Researcher: The target is a nuclear transport factor 2 family protein from Nocardioides: MGQQAEIERRVARLYAEYARAVDDGDLVALRAMVADDVVITRGGETFPGVEEFMAVYQGVVDAGVPCQHAVTGLLVDATPGGGLRVRAYFRALFFDATGTRLVVGRYDDDLVEVDGHLRFAHKRNLVERVVALPASSI
The starting nanobody, numbered sequentially, is: EVQLVESGGGLVQPGGSLRLSCVGSGRILAGYIWGWYRQAPGQEPEFLARIFYTGSTNYADSVKGRFTISRDLAKSTVYLQMDYLKPEDTAVYYCNAFDFFTGESAWGQGTQVTVSS

Predicted starting complex, target first:
């Protein structure tokens, strides 16, 4: 297996694990996926450091809104510093009590390797559309 | 949709104190992150403080130790206690509620703070 193909496989697994960890509220797994100096950007807001990263995701979990994330179209590029830049599409359904929201956007993330594991160094969640859907009886 | 209303601004002498309030109405989610920003004429908005649902806080270096963000969840209200005010703190102060789920912000109308002798 070529080196690029192996890197892409490892990245695809990380994003699948990320999507599952967010959907399942697995904060331990989320903490393990980030560098100590991680930054998360969403909309116009930036949240530097692991303490803010965890506070953000704790809020998501505490909101208790069932959700499912889908990540597609992964592109992985090496960066000059030995890290990776990953671009992807995401779609997230949030099944709120009053209806469903479909959030559509892109990830534009920086990854680093820490002790043999890929970790998010900067997660940029670029929301492009929010679609309001009615609640479904089925 | 969240609507925010700031209050508590005014004229204060250097070294004085003010407490700003921001009352939210509408649908409030646990994932909302509340913050205070300010903007002086001809300048870009400046982040001051934020408070997460967990109660964790963060401050800009320019106000750390002088400003305190707090909240009363039962009243859907966020506060900014401002102590040891300086003329450089003169600005319009805005409350912000950021919905992490949608990436959208709600902003208040702003309240003027003027620090002058």
């Amino acid at each position: 297996m070529g080196q690029q193909a192996e890197i892409e496989r490892r990245v695809a697994r990380l994003y699948a694990e990320y999507a599952r960890a967010v959907d399942d509220g697995d904060l331990v797994a989320l903490r393990a996926m980030v560098a100590d100096d991680v930054v998360i950007t969403r909309g116009g807001e930036t949240f530097p450091g692991v303490e803010e990263f965890m506070a953000v995701y704790q809020g998501v979990v505490d909101a208790g809104v069932p959700c499912q994330h889908a990540v597609t179209g992964l592109l992985v590029d090496a960066t000059p510093g030995g890290g990776l830049r990953v671009r992807a599409y995401f779609r997230a359904l949030f099944f709120d009590a009053t209806g469903t929201r479909l959030v559509v956007g892109r990830y534009d993330d920086d990854l680093v390797e820490v002790d043999g594991h890929l970790r998010f160094a900067h997660k940029r969640n670029l929301v492009e559309r929010v679609v309001a859907l009615p609640a479904s009886s089925i | 949709e969240v609507q925010l209303v700031e209050s508590g601004g005014g004229l204060v002498q250097p070294g004085g104190s003010l407490r700003l309030s921001c009352v939210g109405s509408g649908r409030i989610l646990a994932g909302y992150i509340w913050g205070w920003y300010r903007q002086a004429p001809g300048q870009e908005p400046e982040f001051l403080a934020r408070i997460f649902y967990t109660g964790s806080t963060n401050y800009a270096d320019s106000v750390k130790g002088r400003f305190t963000i707090s909240r009363d969840l039962a009243k859907s209200t966020v506060y900014l206690q401002m102590d040891y005010l300086k003329p450089e703190d003169t600005a319009v102060y805005y409350c912000n509620a950021f919905d992490f789920f949608t990436g959208e912000s709600a902003w208040g109308q702003g309240t003027q703070v003027t620090v002058s002798s």

Modeller: All structures and binding changes here come from a model's predictions, not from measurement.

Researcher: In the binder's CDR3, Asn96 grazes target Glu45, and Phe98 rests against target Arg42, Glu45 and Phe47. Do N96H and F98Y improve recognition?

Modeller: No, predicted recognition worsens. His96 hydrogen-bonds to Glu45 and Tyr98 to Arg42's backbone, but binder Ala30 and Phe100 lose some packing, which may outweigh those bonds.

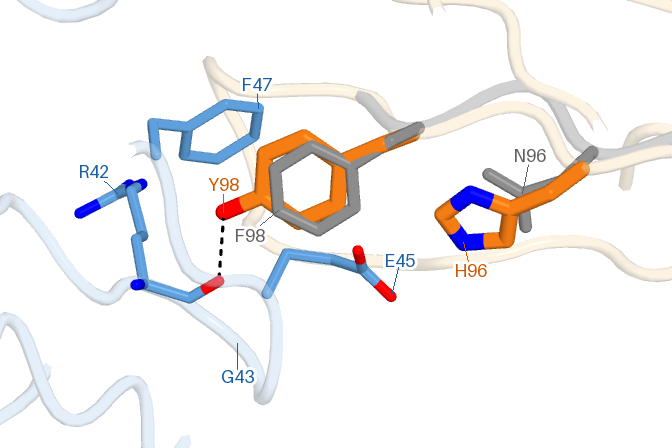
F98Y and N96H near target Arg42, Glu45 and Phe47, with old side chains gray, new ones orange and target residues blue. Dashes in these pictures mark polar contacts in a single prediction; some don't hold up in repeat predictions, and the text doesn't count them.

Researcher: Binder Ile33 in CDR1 touches target Phe47. Binder Phe101 in CDR3 meets target Val60, Ala63 and Phe94, its backbone bonding to Arg42. Do I33D and F101L reduce affinity?

Modeller: Yes, predicted affinity falls sharply, and no reliable pose emerges. Burying a charge beside Phe47 could be costly, though Leu101 may contribute.

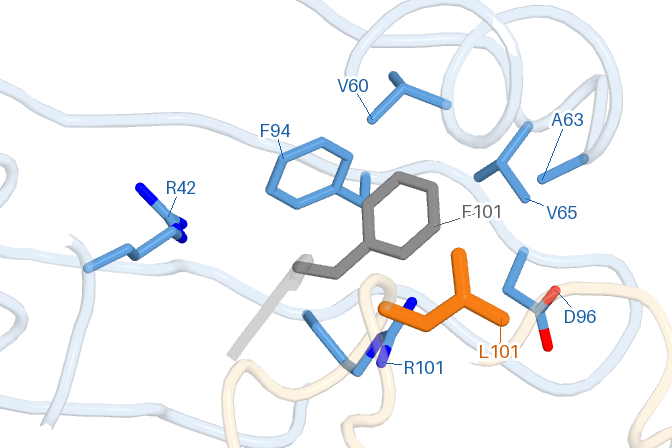
F101L overlaid on the earlier pose, near target Val60, Ala63 and Phe94.

Researcher: Binder Arg27 in CDR1 forms a salt bridge with target Asp96 and hydrogen-bonds to Thr98; binder Asn58 in CDR2 hydrogen-bonds to target Glu52. Do R27S and N58L weaken or strengthen association?

Modeller: They greatly weaken the modelled association. Ser27 makes no lasting contact, and Leu58 lies against target Glu51 and Glu52. Losing polar partners for the target's acids is a plausible cause.

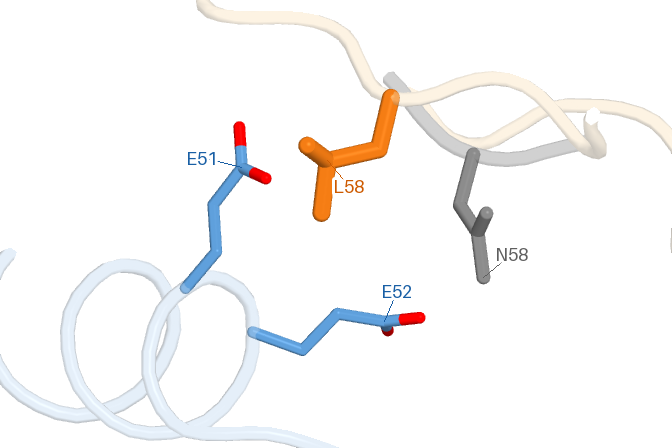
N58L beside target Glu51 and Glu52.

Researcher: In CDR1, Leu29 brushes target Arg101, while Ile33 meets target Phe47. Are L29S and I33Y a gain or a loss?

Modeller: A large predicted loss, with no dependable pose. Tyrosine may be too bulky at 33, but the replacements aren't separated.

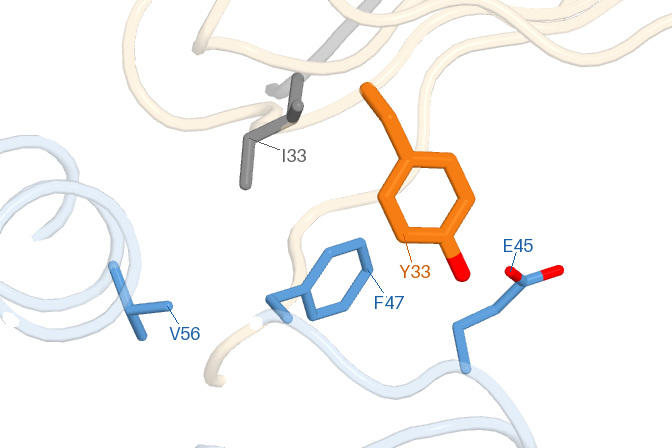
I33Y near target Glu45, Phe47 and Val56.

Researcher: Binder Phe52 in CDR2 contacts target Phe47, Glu52, Ala55 and Val56. Binder Phe100 in CDR3 nestles among target Ile40, Arg42, Phe47, Val56, Tyr57 and Val60. Before I order F52I with F100Y, do they hurt binding?

Modeller: Yes, predicted binding suffers badly, and the pose is uncertain. Position 52 may need a flat ring, or the hydroxyl may suit the largely hydrophobic pocket poorly.

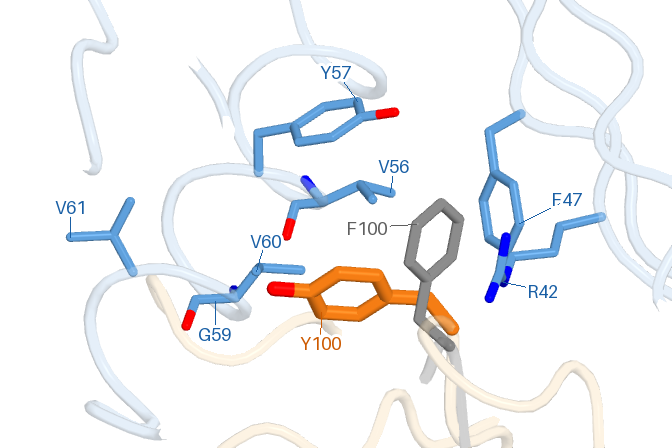
F100Y overlaid on the earlier pose, near target Arg42, Phe47 and Val60.

Researcher: F52L replaces that same CDR2 ring, and S105A changes a CDR3 serine grazing target Glu45. Does this variant outperform the running best?

Modeller: No, it is predicted to underperform by far, without a trustworthy pose. Since Ser105 contributes little contact, losing the ring is the likelier cause.

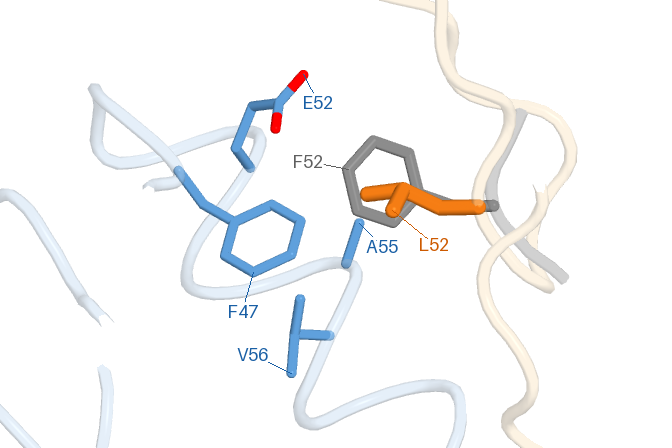
F52L near target Phe47, Glu52, Ala55 and Val56.

Researcher: F52H alters the ring beside target Phe47 and Glu52, and F101I the one against target Val60, Ala63 and Phe94. Does recognition improve?

Modeller: Yes, predicted recognition improves, making this the running best. His52 still meets Phe47 and Ala55 and adds a hydrogen bond to Glu52. Ile101 retains Phe94 and the backbone bond to Arg42. A polar ring plausibly suits this partly acidic patch, though either replacement could be responsible.

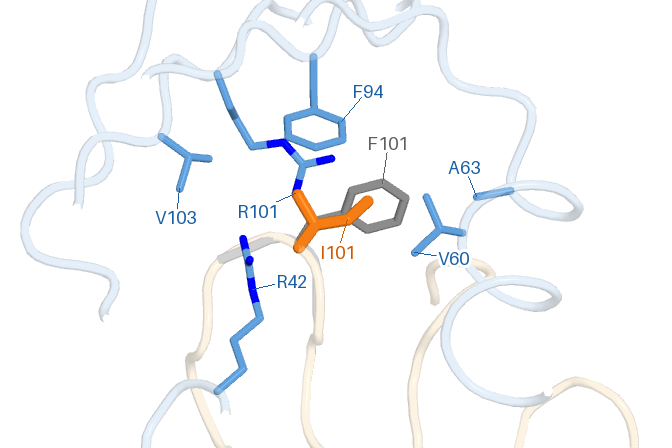
F101I near target Arg42, Val60, Ala63 and Phe94.

Researcher: Binder Leu29 now lacks a steady contact, and His52 bonds to target Glu52. Do L29Y and H52I reduce affinity?

Modeller: Yes, expected affinity drops steeply. Tyr29 only skims target Ala63 and Arg101, while Ile52 keeps just Ala55. Giving up Phe47 and the hydrogen bond probably matters.

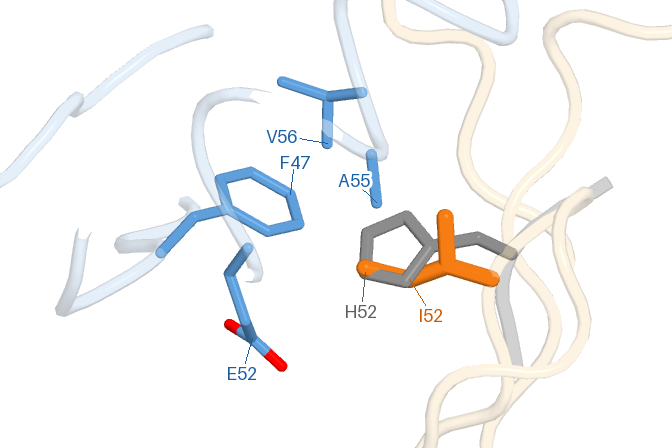
H52I near target Phe47, Glu52, Ala55 and Val56.

Researcher: Binder Phe100 occupies the pocket by target Ile40 and Val60, and nearby Gly103 skims target Arg42, Gly43 and Val127. Do F100W and G103A weaken or strengthen association?

Modeller: They strengthen it in the prediction, and both carry forward. Trp100 keeps the pocket contacts except Tyr57, and Ala103 settles against Val127. The larger ring and added methyl may together fill space better.

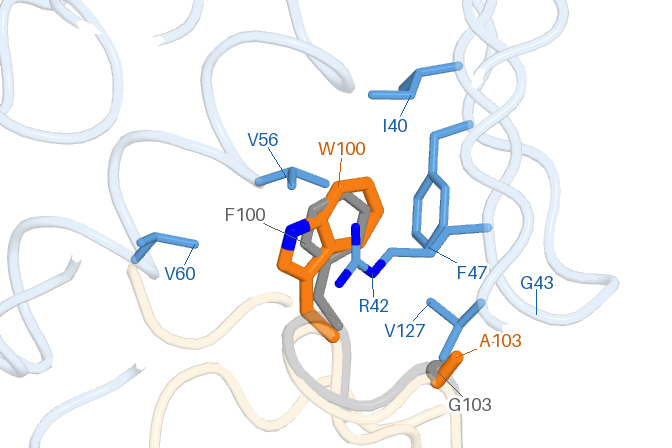
F100W and G103A among target Ile40, Arg42, Phe47, Val60 and Val127.

Researcher: Binder His52 sits against target Phe47 and Glu52, and Ile101 against target Phe94. Are H52R and I101V a gain or a loss?

Modeller: A heavy predicted loss, with no convincing pose. Arginine may fit the ring's site poorly, or valine may fall short of Phe94.

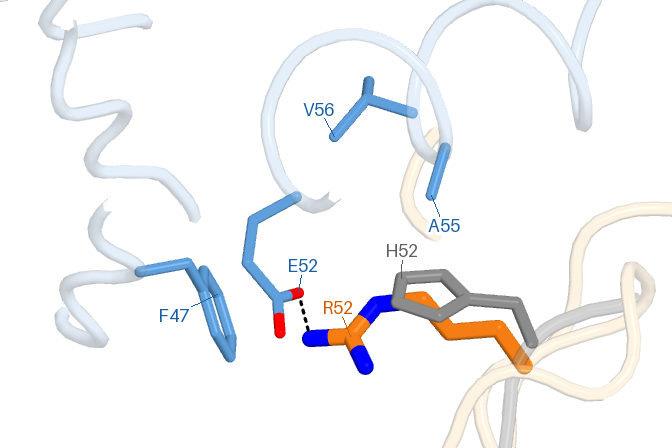
H52R near target Phe47, Glu52, Ala55 and Val56.

Researcher: Binder Arg50 in CDR2 forms salt bridges with target Glu45 and Glu52, bonds to Thr46's backbone and touches Phe47. Binder Asn58 also bonds to Glu52. Would R50L with N58T hurt binding?

Modeller: Yes, computed binding suffers severely, and the pose is unresolved. Removing the positive charge facing those glutamates is the likely problem.

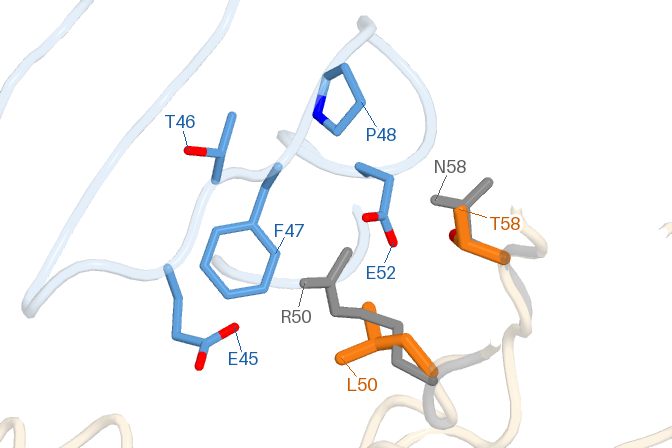
R50L and N58T overlaid on the earlier pose, near target Glu45, Thr46 and Glu52.

Researcher: Binder Gly31 in CDR1 grazes target Gly59 and Ala63, and Ser56 in CDR2 grazes target Ala55. Do G31A and S56V outperform the running best?

Modeller: Yes, they are predicted to, and both are kept. Binder Val56 packs against target Glu51 and Ala55. Ala31 stays marginal, but neighbouring Ala30 gains target Gly59 and Asp62. Closer packing along this helix may offset Arg50's lost salt bridge to Glu45.

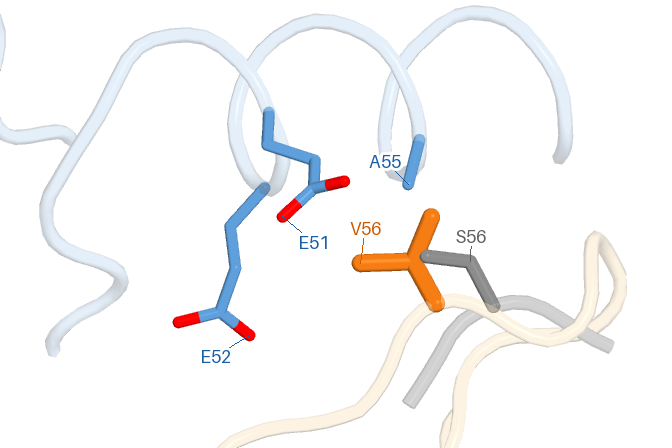
S56V beside target Glu51, Glu52 and Ala55.

Researcher: Binder Ile33 touches target Phe47, and Phe98 touches target Glu45 and Phe47. Do I33V and F98Y improve recognition?

Modeller: No, predicted recognition is about unchanged, so neither is kept. Val33 still reaches Phe47, and Tyr98 adds a bond to target Arg42's backbone. That bond may merely repay the cost of taking a hydroxyl out of water.

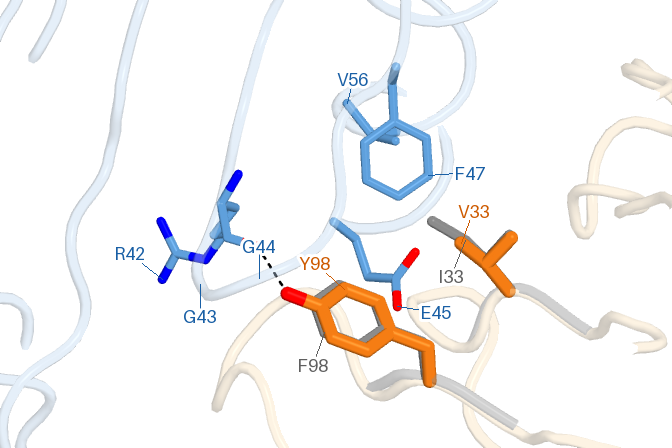
F98Y and I33V near target Arg42, Glu45 and Phe47.

Researcher: Binder Ala30 lies against target Gly59, Asp62 and Ala63, with Ile33 on target Phe47. Do A30L and I33Y reduce affinity?

Modeller: Yes, predicted affinity is much lower. Leu30 loses its hold on the helix. Tyr33 reaches target Phe47 and Val56, but binder His52 loses Phe47 and its bond to Glu52, suggesting crowding.

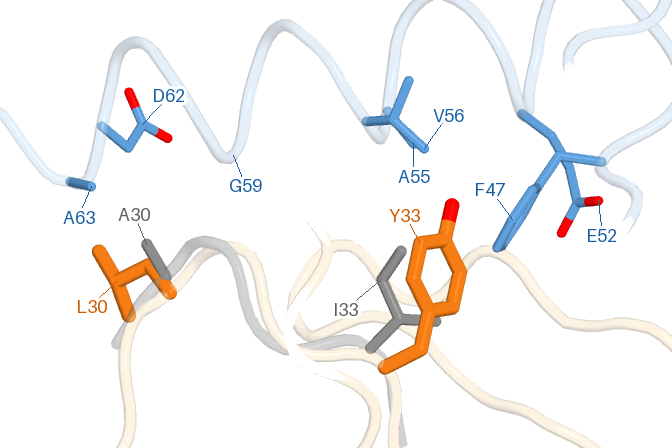
I33Y and A30L near target Phe47, Val56, Asp62 and Ala63.

Researcher: Binder Arg50 engages target Thr46, Phe47 and Glu52, while Phe98 rests on target Glu45 and Phe47. Do R50K and F98Y weaken or strengthen association?

Modeller: Neither, in the prediction, and the running best stays. Lys50 preserves those contacts, including the salt bridge, and Tyr98 again bonds to target Arg42's backbone. Either long cationic side chain apparently serves at 50.

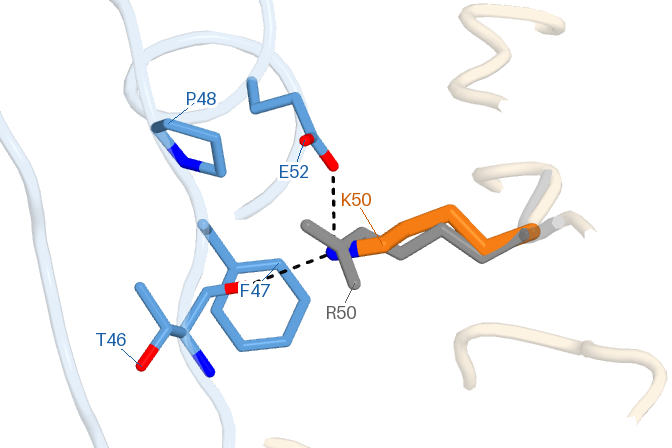
R50K beside target Thr46, Phe47 and Glu52.

Researcher: Binder His52 and Asn58 both hydrogen-bond to target Glu52. Are H52F and N58A a gain or a loss?

Modeller: A predicted wash, so neither carries forward. Both bonds vanish, though Ala58 still touches Glu52. Phe52 adds target Val56 and binder Arg50 regains target Glu45, which may compensate.

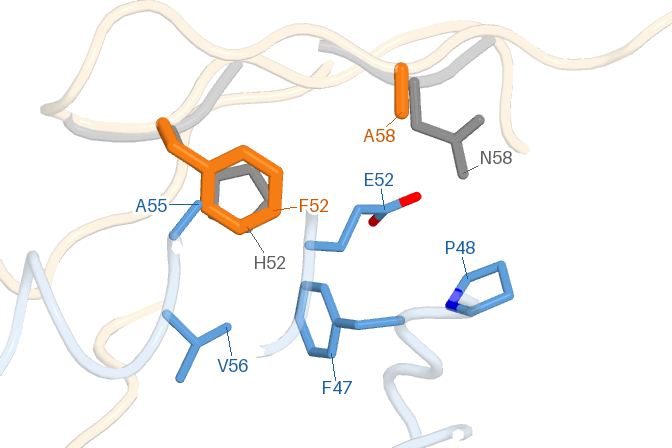
H52F and N58A near target Phe47, Glu52 and Val56.

Researcher: H52R and N58W replace those same two partners of target Glu52. Do they hurt binding?

Modeller: Yes, predicted binding suffers greatly. Arg52 forms a salt bridge with Glu52 but loses target Phe47, while Trp58 lies against target Pro48 and Glu52. The charge pair seemingly cannot replace the ring's packing, although tryptophan's bulk may also count.

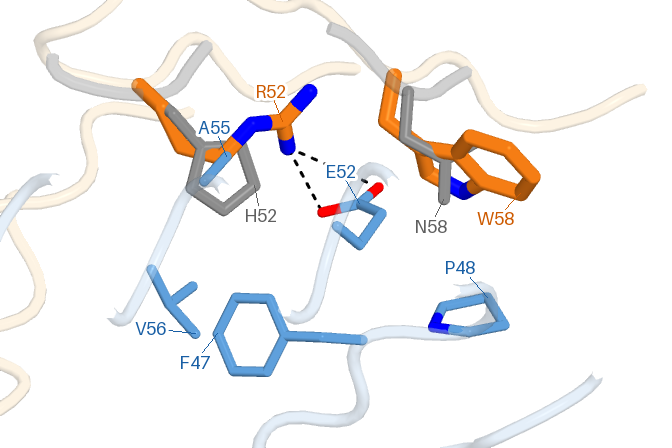
H52R and N58W near target Phe47, Pro48 and Glu52.

Researcher: Which design is best overall?

Modeller: The one carrying G31A, F52H, S56V, F100W, F101I and G103A, with a confident modelled interface and far better predicted binding than the start: EVQLVESGGGLVQPGGSLRLSCVGSGRILAAYIWGWYRQAPGQEPEFLARIHYTGVTNYADSVKGRFTISRDLAKSTVYLQMDYLKPEDTAVYYCNAFDWITAESAWGQGTQVTVSS

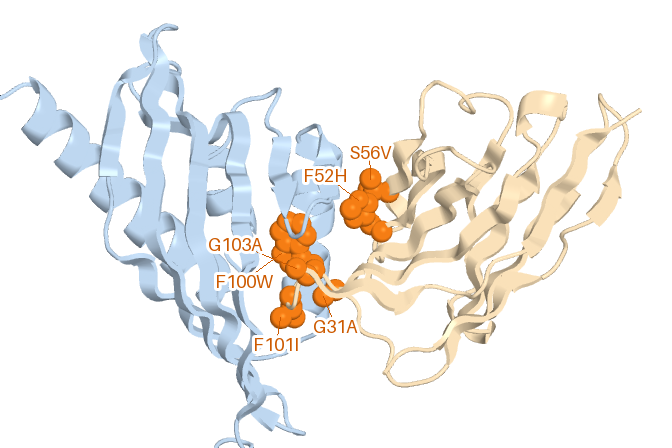
The final complex, target pale blue and binder pale orange, with changed side chains as orange spheres.

Researcher: What does this target want from a binder?

Modeller: The predictions favor surrounding target Phe47 with a compact hydrophobic residue at binder position 33, histidine or phenylalanine at 52, and aromatics at 98 and 100. Tryptophan suits the pocket at 100 and isoleucine the contact with target Phe94 at 101, with both backbones bonding to target Arg42. Arginine or lysine at 50 complements target Glu52, and Arg27 pairs with target Asp96. Small nonpolar side chains at 30, 31, 56 and 103 suit the edges.

The predictions disfavor aliphatic residues or arginine at 52, aspartate or tyrosine at 33, bulk at 30 or 58, and removing the charge at 50. Extra hydrogen bonds alone promise little. Because replacements come in pairs, each single-position preference remains an inference.